The target is bacterial phosphoribosylformylglycinamidine synthase 2.

Target sequence: MKNDYSIGLTKISVPPTLLYSVIGKIRDVRKAVTMDAKRPKDLVYILGETRDELGGSEWFAQNGSVGSKVPQVNAKKAMKLYRALHRAITAGLVASCHDCSDGGLGVALAETAFAGGLGMHVDLKDVPYRGKKRNDYIMFSETASRFVVTIHPGNQRRFEKAMTGNVFAEIGFVSADGWFEVTGINGRLIVKDKINQLKEAWQKPLNF

Starting nanobody, numbered sequentially along the chain: EVQLVESGGGLVQAGGSLRLSCVASGITISDDWMAWYRQPPGNERDWVATIKPLGPSYADSVKGRFTVSRDNAKNTLYLQMNSLEPEDTATYYCWDEFYKIWGQGTLVTVSS

Co-folded model of the target and the binder:
Amino acid sequence: MKNDYSIGLTKISVPPTLLYSVIGKIRDVRKAVTMDAKRPKDLVYILGETRDELGGSEWFAQNGSVGSKVPQVNAKKAMKLYRALHRAITAGLVASCHDCSDGGLGVALAETAFAGGLGMHVDLKDVPYRGKKRNDYIMFSETASRFVVTIHPGNQRRFEKAMTGNVFAEIGFVSADGWFEVTGINGRLIVKDKINQLKEAWQKPLNF
Amino acid sequence: EVQLVESGGGLVQAGGSLRLSCVASGITISDDWMAWYRQPPGNERDWVATIKPLGPSYADSVKGRFTVSRDNAKNTLYLQMNSLEPEDTATYYCWDEFYKIWGQGTLVTVSS
Repeated sequence: MKNDYSIGLTKISVPPTLLYSVIGKIRDVRKAVTMDAKRPKDLVYILGETRDELGGSEWFAQNGSVGSKVPQVNAKKAMKLYRALHRAITAGLVASCHDCSDGGLGVALAETAFAGGLGMHVDLKDVPYRGKKRNDYIMFSETASRFVVTIHPGNQRRFEKAMTGNVFAEIGFVSADGWFEVTGINGRLIVKDKINQLKEAWQKPLNF
Repeated sequence: EVQLVESGGGLVQAGGSLRLSCVASGITISDDWMAWYRQPPGNERDWVATIKPLGPSYADSVKGRFTVSRDNAKNTLYLQMNSLEPEDTATYYCWDEFYKIWGQGTLVTVSS
């Protein structure tokens, strides 16, 4: 069962077990955050471990690599992460938050960037990953219960302390130059697009 | 005016040490992804080291011999180079990934 709904300015796709905790947190609407990148130099984090769960992914299906694994939900890990994220948001530590749903990390990063009208640079080498290490697997795996967040630099220490016990990593930064850039696991730039052009490319499939 | 200015280069014998500095003006580098590159005579620029808020990384050729660091109060990036070899001879450049700017370079010559 898919439980999608809006919480303040944030849309969260959660397992049924997490629904009760999310309902209890809706009342703190003043602490809600939107998904859009807010300002240059904000740090980009991934929350949650990425695995090679490729099944059903539209990206991998289009590229002939229909996945060997269907995404799995660990309700206890998901709840632990969600509680920590909620505490960090309530403490005012998080500038933006976007779930990694359809299209995986790559889509979540791009949407965060162009929703803010800002550029971004990400290094895939920094992404916590379990499985076959490939750029496309890291970018487009649909592992459940992950988030992209941005953090004002002054909040970094407090944010990381709040996330203790969860899988997370700083993977990039928000830029002012309007470029969306991804450095692959071998250190080479694999994506470099203007946010405007990227937004058009992302929106084009939605019109089919 | 936005600038990165390298200094500390010079002539040194193999096995010796140098400390390069890169002073930033017109910008604050404290949270930026910063890097050192080097350009050997007649060759392309090669990556040497990067420092991110989470810590540094190094090219295999310099690992264990070079240390990148920064002093936020002085708005300065450093490269400590130990156990220098003639192959380390190059012009060394400071790079700020956020602003996408280079310094002017400082020449390091390692004699055998």

All structures and binding effects described here are computed predictions, and none has been measured.

## Mutant 1: T28R, E97R, K100H

The replacements T28R, E97R and K100H together score far below the starting design, which remains the running best. In that design, the binder's Thr28 in CDR1 makes a backbone hydrogen bond to target Lys41. In CDR3, Glu97 rests against target Phe173, and Lys100 forms salt bridges with target Asp177 and Glu181. The mutant cannot be placed reliably on the target, so its contacts are unknown and no single replacement can be blamed.

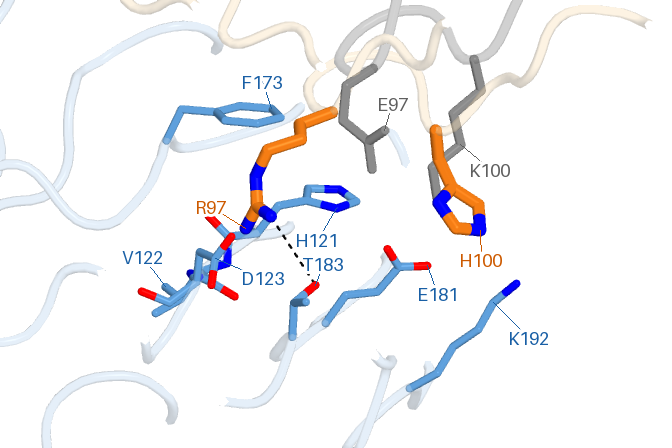
E97R and K100H near target His121, Phe173, Glu181 and Lys192, with old side chains in gray, new ones in orange and target residues in blue. In every panel, a dashed line is a polar contact in that particular model; the discussion ignores those that don't recur across predictions.

## Mutant 2: E97L

With E97L, the nanobody is expected to be a stronger binder, and this mutant becomes the running best. Glu97 holds a negative charge close to target Glu181, whereas leucine is neutral and lies against target His121 as well as Phe173. Relief of charge repulsion is a plausible cause of the gain. Elsewhere, binder Trp33 gains contact with target Glu170, while binder Thr28, Asp31 and Lys52 lose their links to target Lys41, Pro153 and Asp123, respectively.

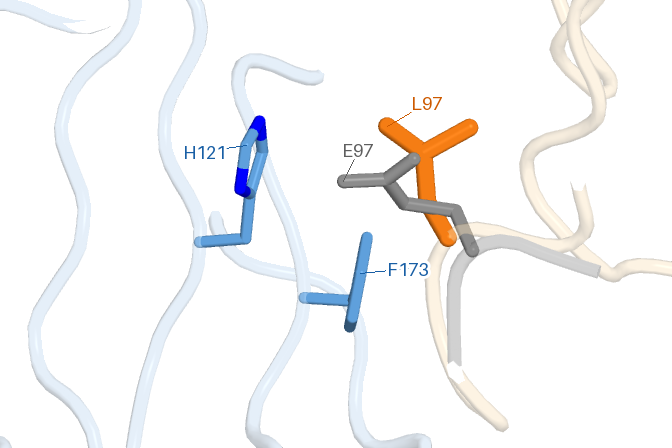
E97L beside target His121 and Phe173.

## Mutant 3: D32S

D32S, in CDR1, scores level with the running best and is not kept. Aspartate forms a salt bridge with target Lys41, which the shorter serine only grazes. This ion pair therefore seems to contribute little.

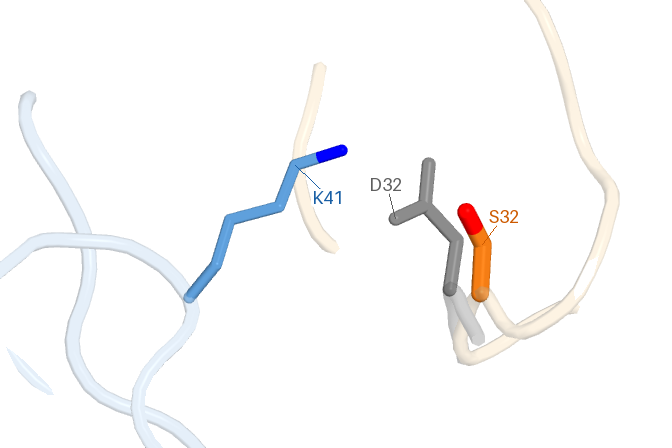
D32S beside target Lys41.

## Mutant 4: S57E

The CDR2 replacement S57E makes no appreciable difference in silico and is set aside. Serine scarcely reaches target Lys125. Glutamate forms a salt bridge with it but also approaches target Asp126, so attraction and repulsion may cancel.

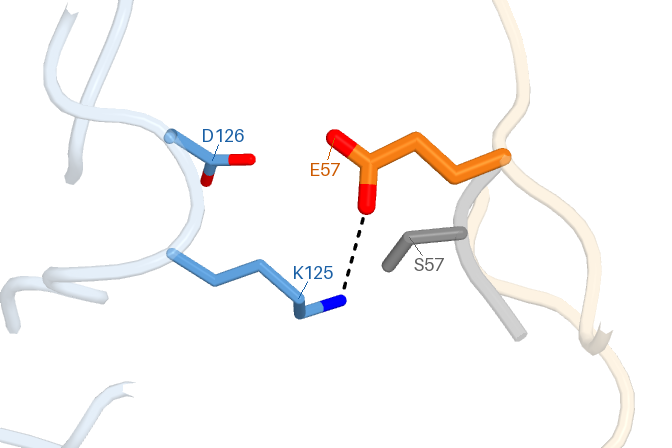
S57E near target Lys125 and Asp126.

## Mutant 5: G55S

G55S outperforms the running best in silico and takes its place. Neither glycine nor serine at this CDR2 position touches the target consistently, although nearby binder Pro53 gains contact with target Leu43. Serine allows fewer backbone conformations than glycine and may help to position the loop, but its own contacts do not explain the result.

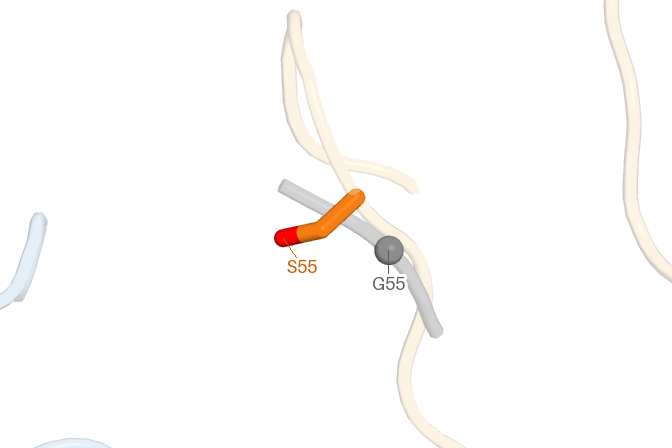
G55S, with no target residue close enough to be drawn.

## Mutant 6: P53A

By the score, P53A is on a par with the running best, so proline stays. Alanine preserves the contact with target Leu43 and adds a backbone hydrogen bond to target Glu170. The new bond may merely offset the loss of proline's rigidity in CDR2.

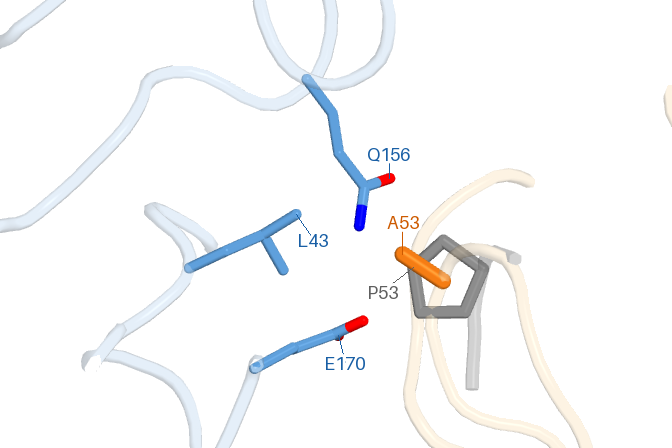
P53A among target Leu43, Gln156 and Glu170.

## Mutant 7: D32N

D32N is expected to bind about as well as the running best and is not adopted. The salt bridge with target Lys41 becomes a hydrogen bond, and binder Tyr99 stops leaning on that lysine. As with serine, the charge at position 32 appears dispensable.

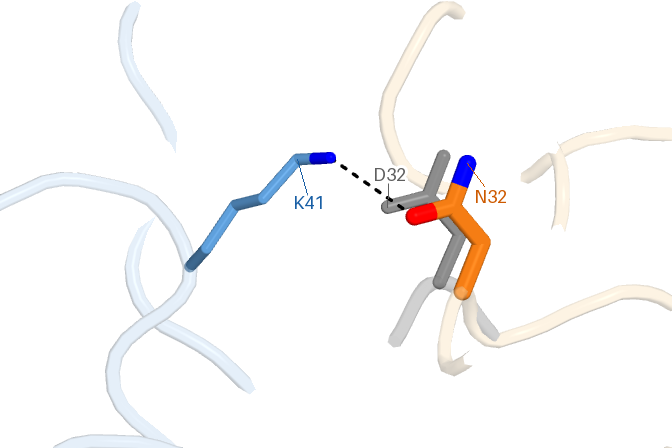
D32N beside target Lys41.

## Mutant 8: F98W

F98W, in CDR3, scores about the same as the running best, which stands. Phenylalanine lies against target Pro40, Lys41, Phe173 and Ser175, and tryptophan extends this patch to Ala176. The binder's framework gains contacts with target Gly187 and Arg188, but binder Tyr99 loses hold of target Lys41 and binder Lys52 loses a hydrogen bond to target Glu170. The larger ring seems to be accommodated without net benefit.

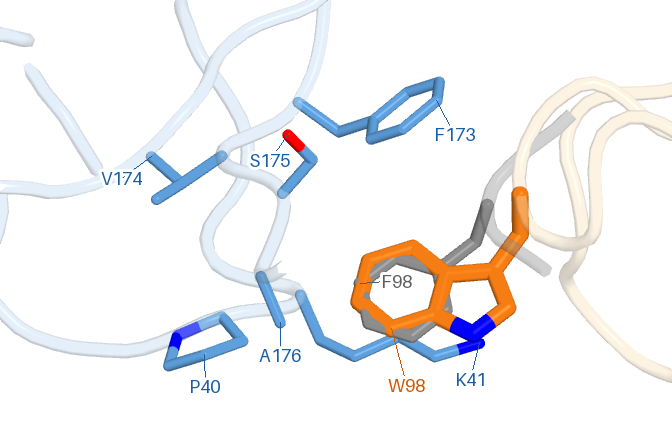
F98W against target Pro40, Lys41, Phe173, Ser175 and Ala176.

## Mutant 9: K52S

The K52S mutant is expected to be a weaker binder and is discarded. From CDR2, lysine forms a salt bridge with target Asp126, lies along target Glu170 and hydrogen-bonds to its backbone. Serine makes only glancing contact with Glu170. This acidic part of the target probably calls for a long, positively charged side chain.

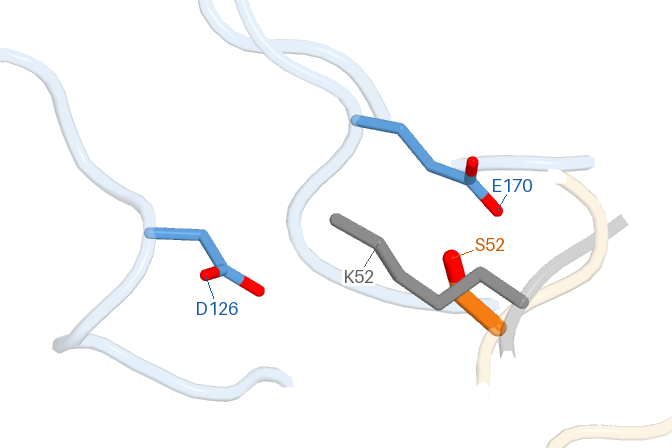
K52S near target Asp126 and Glu170.

## Mutant 10: D32T, L54H, F98A

Combining D32T, L54H and F98A gives a mutant that underperforms in silico and is not retained. Thr32 trades the salt bridge with target Lys41 for a hydrogen bond and also touches target Pro153. In CDR2, His54 hydrogen-bonds to target Gln156 and Glu160, replacing leucine's packing against these residues and Arg157. Ala98 gains a main-chain hydrogen bond with target Ala176 but loses target Pro40 and Ser175, while binder Trp33 loses target Asp123 and Ile171. Removal of the ring at position 98 is a plausible cause, though the three effects cannot be separated.

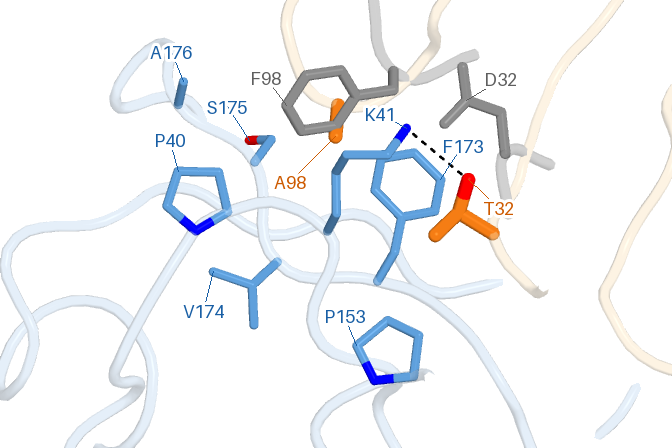
F98A and D32T near target Pro40, Lys41, Pro153, Phe173 and Ala176.

## Mutant 11: D31L

D31L leaves the score essentially unchanged and is not carried forward. Both side chains at this CDR1 position rest on target Pro153. A nonpolar residue might be thought a better partner for proline, but leucine brings no evident advantage.

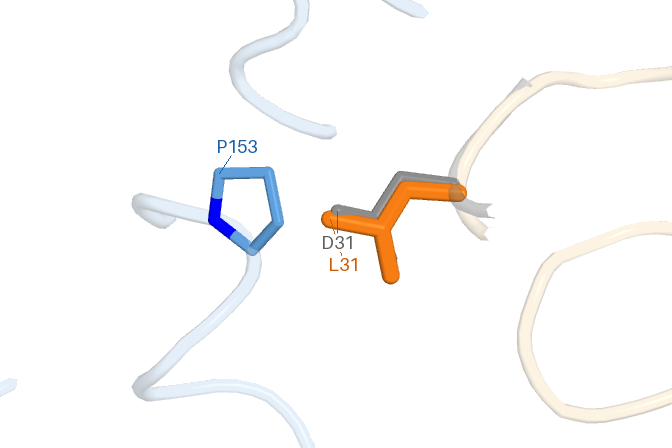
D31L beside target Pro153.

## Mutant 12: D32N, K52G, F98Y

The mutant carrying D32N, K52G and F98Y is far inferior by the score, and the running best is unchanged. Asn32 again hydrogen-bonds to target Lys41 in place of the salt bridge. Tyr98 keeps phenylalanine's contacts except for target Pro40, and binder Tyr99 disengages from Lys41. Gly52 loses all of lysine's interactions with target Asp126 and Glu170. Since D32N alone is neutral and K52S is unfavorable, glycine is the likeliest cause, although it is not tested alone.

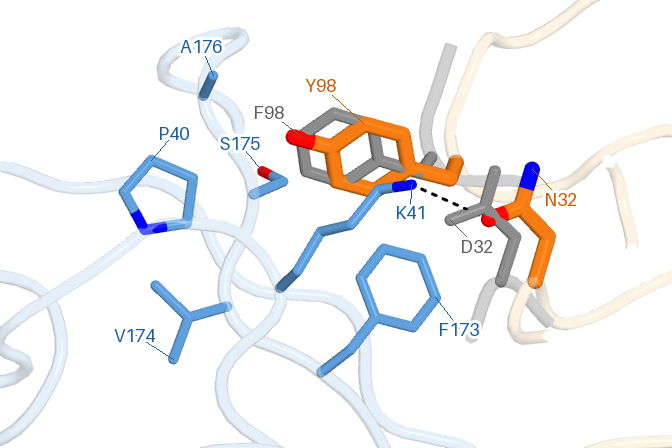
F98Y and D32N near target Pro40, Lys41, Phe173 and Ser175.

## Mutant 13: L97T

L97T performs much like the running best in silico, and leucine is retained. Threonine touches the same target residues, His121 and Phe173, and binder Thr28 recovers its backbone hydrogen bond to target Lys41. That a smaller, more polar residue serves equally well suggests that the earlier gain owes more to removing glutamate's charge than to leucine's hydrophobicity.

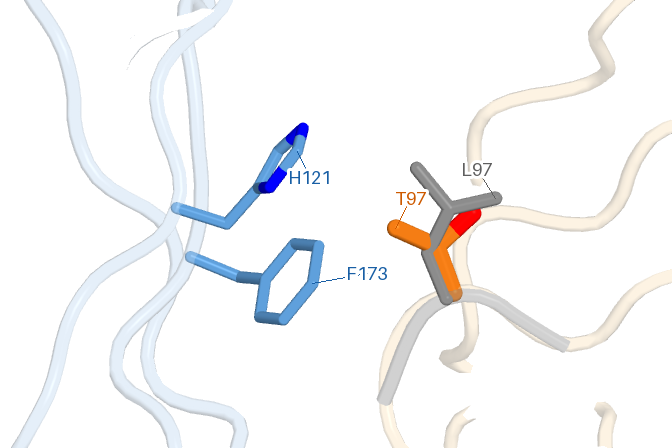
L97T beside target His121 and Phe173.

## Mutant 14: F98E

F98E scores below the running best and is dropped. Glutamate forms a salt bridge with target Lys41 and still touches Phe173, but gives up Pro40 and Ser175. Binder Tyr99 also loses its contacts with Lys41, and binder Trp33 its contact with target Asp123. New ion pairs, including two from the framework to target Arg188, apparently cannot replace the broad surface of an aromatic ring.

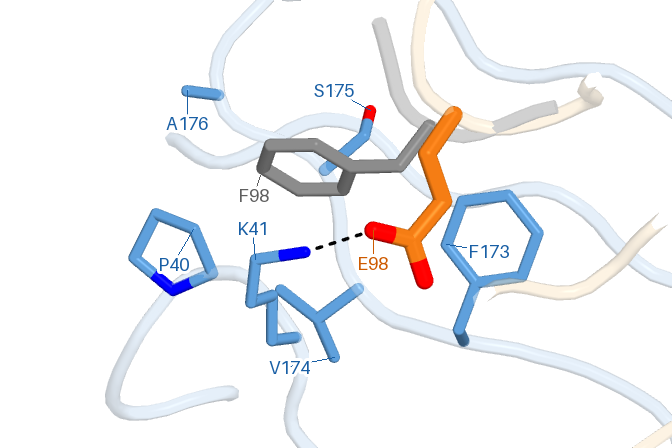
F98E near target Pro40, Lys41, Phe173 and Ser175.

## Mutant 15: K52R

With K52R, predicted binding is about the same, and lysine stays. Arginine reproduces the salt bridge with target Asp126 and the contacts with target Glu170, including the hydrogen bond to its backbone. Set against serine and glycine, this supports a preference for length and positive charge.

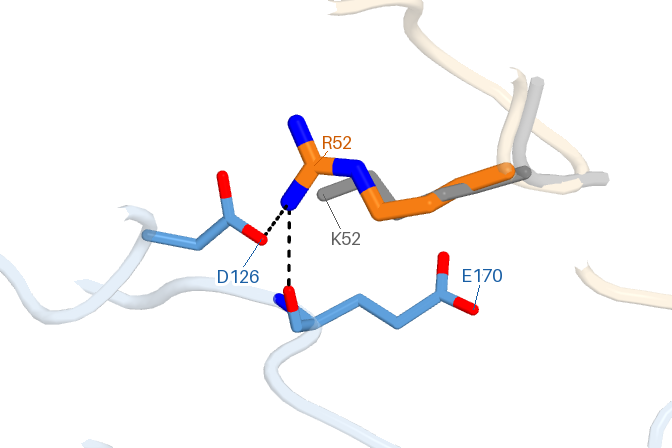
K52R near target Asp126 and Glu170.

## Mutant 16: F98Y

F98Y alone scores close to the running best and is not taken up. Tyrosine lies against target Lys41, Phe173 and Ser175 but no longer Pro40, and gains in the framework accompany small losses at binder Pro53 and Tyr99. All three aromatic residues tried thus suit this position, which further implicates K52G in the result for mutant 12.

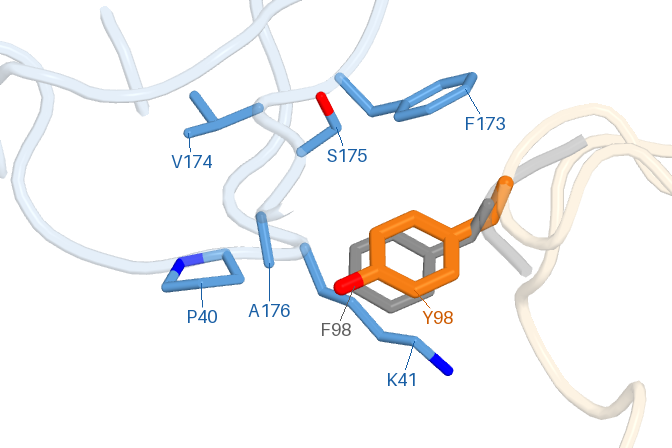
F98Y near target Pro40, Lys41, Phe173 and Ser175.

## Mutant 17: D31Y, P56A, L97N

Together, D31Y, P56A and L97N are superior by the score, and this mutant becomes the running best. Tyr31 rests on target Pro153, as aspartate does, and neither proline nor alanine at CDR2 position 56 makes lasting contact. Asn97 keeps leucine's contact with target Phe173 but not His121. Binder Thr28 regains its hydrogen bond to target Lys41, while binder Trp47 and Lys52 lose contact with target Lys125 and Glu170, respectively. These contacts do not readily explain the gain, and no single replacement can be credited.

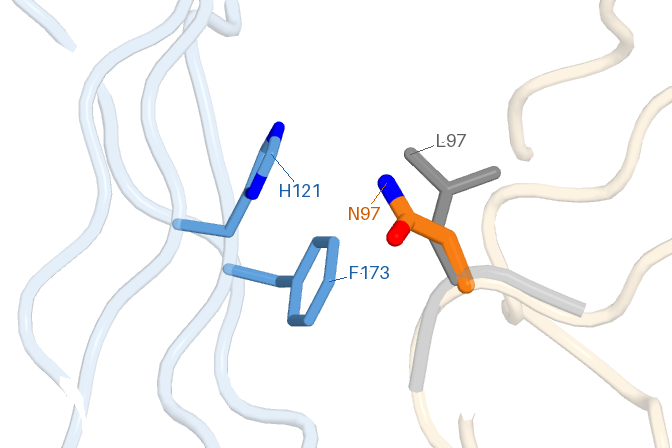
L97N near target His121 and Phe173.

## The resulting design

Mutant 17 is the best design overall. It differs from the start by D31Y, G55S, P56A and E97N, has a confidently modelled interface and is expected to be a much stronger binder than the starting nanobody.

Final sequence: EVQLVESGGGLVQAGGSLRLSCVASGITISYDWMAWYRQPPGNERDWVATIKPLSASYADSVKGRFTVSRDNAKNTLYLQMNSLEPEDTATYYCWDNFYKIWGQGTLVTVSS

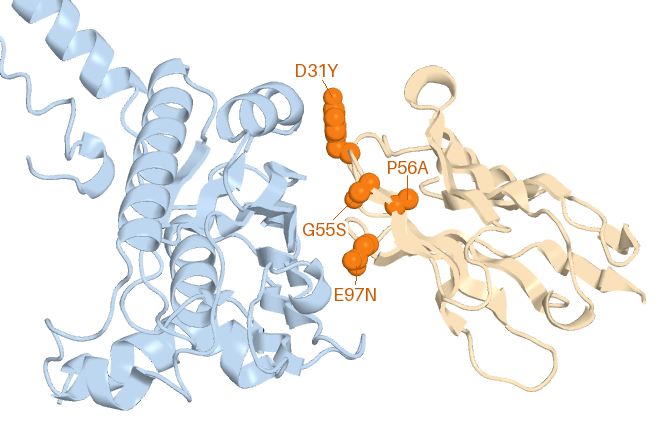
The final complex, with the target in pale blue, the binder in pale orange and side chains that differ from the start as orange spheres.

## What the target favors

The predictions favor a long, basic side chain at binder position 52 to pair with target Asp126, and an aromatic ring at position 98 against target Lys41, Phe173 and Ser175. Position 97, beside target Phe173, does best uncharged, and serine is preferred to glycine at position 55. Binder Trp33, spanning target His121, Asp123 and Glu170 to Phe173, appears central, as do binder Tyr99 at target Lys41 and binder Lys100 at target Asp177 and Glu181, although none of the three is varied alone.

Positions 31, 32, 53 and 57 tolerate the single replacements tried, and an added salt bridge does not by itself improve predicted binding. The features to avoid are a short residue at position 52, loss of the ring at 98, an acidic residue at 97, and the combination of T28R, E97R and K100H.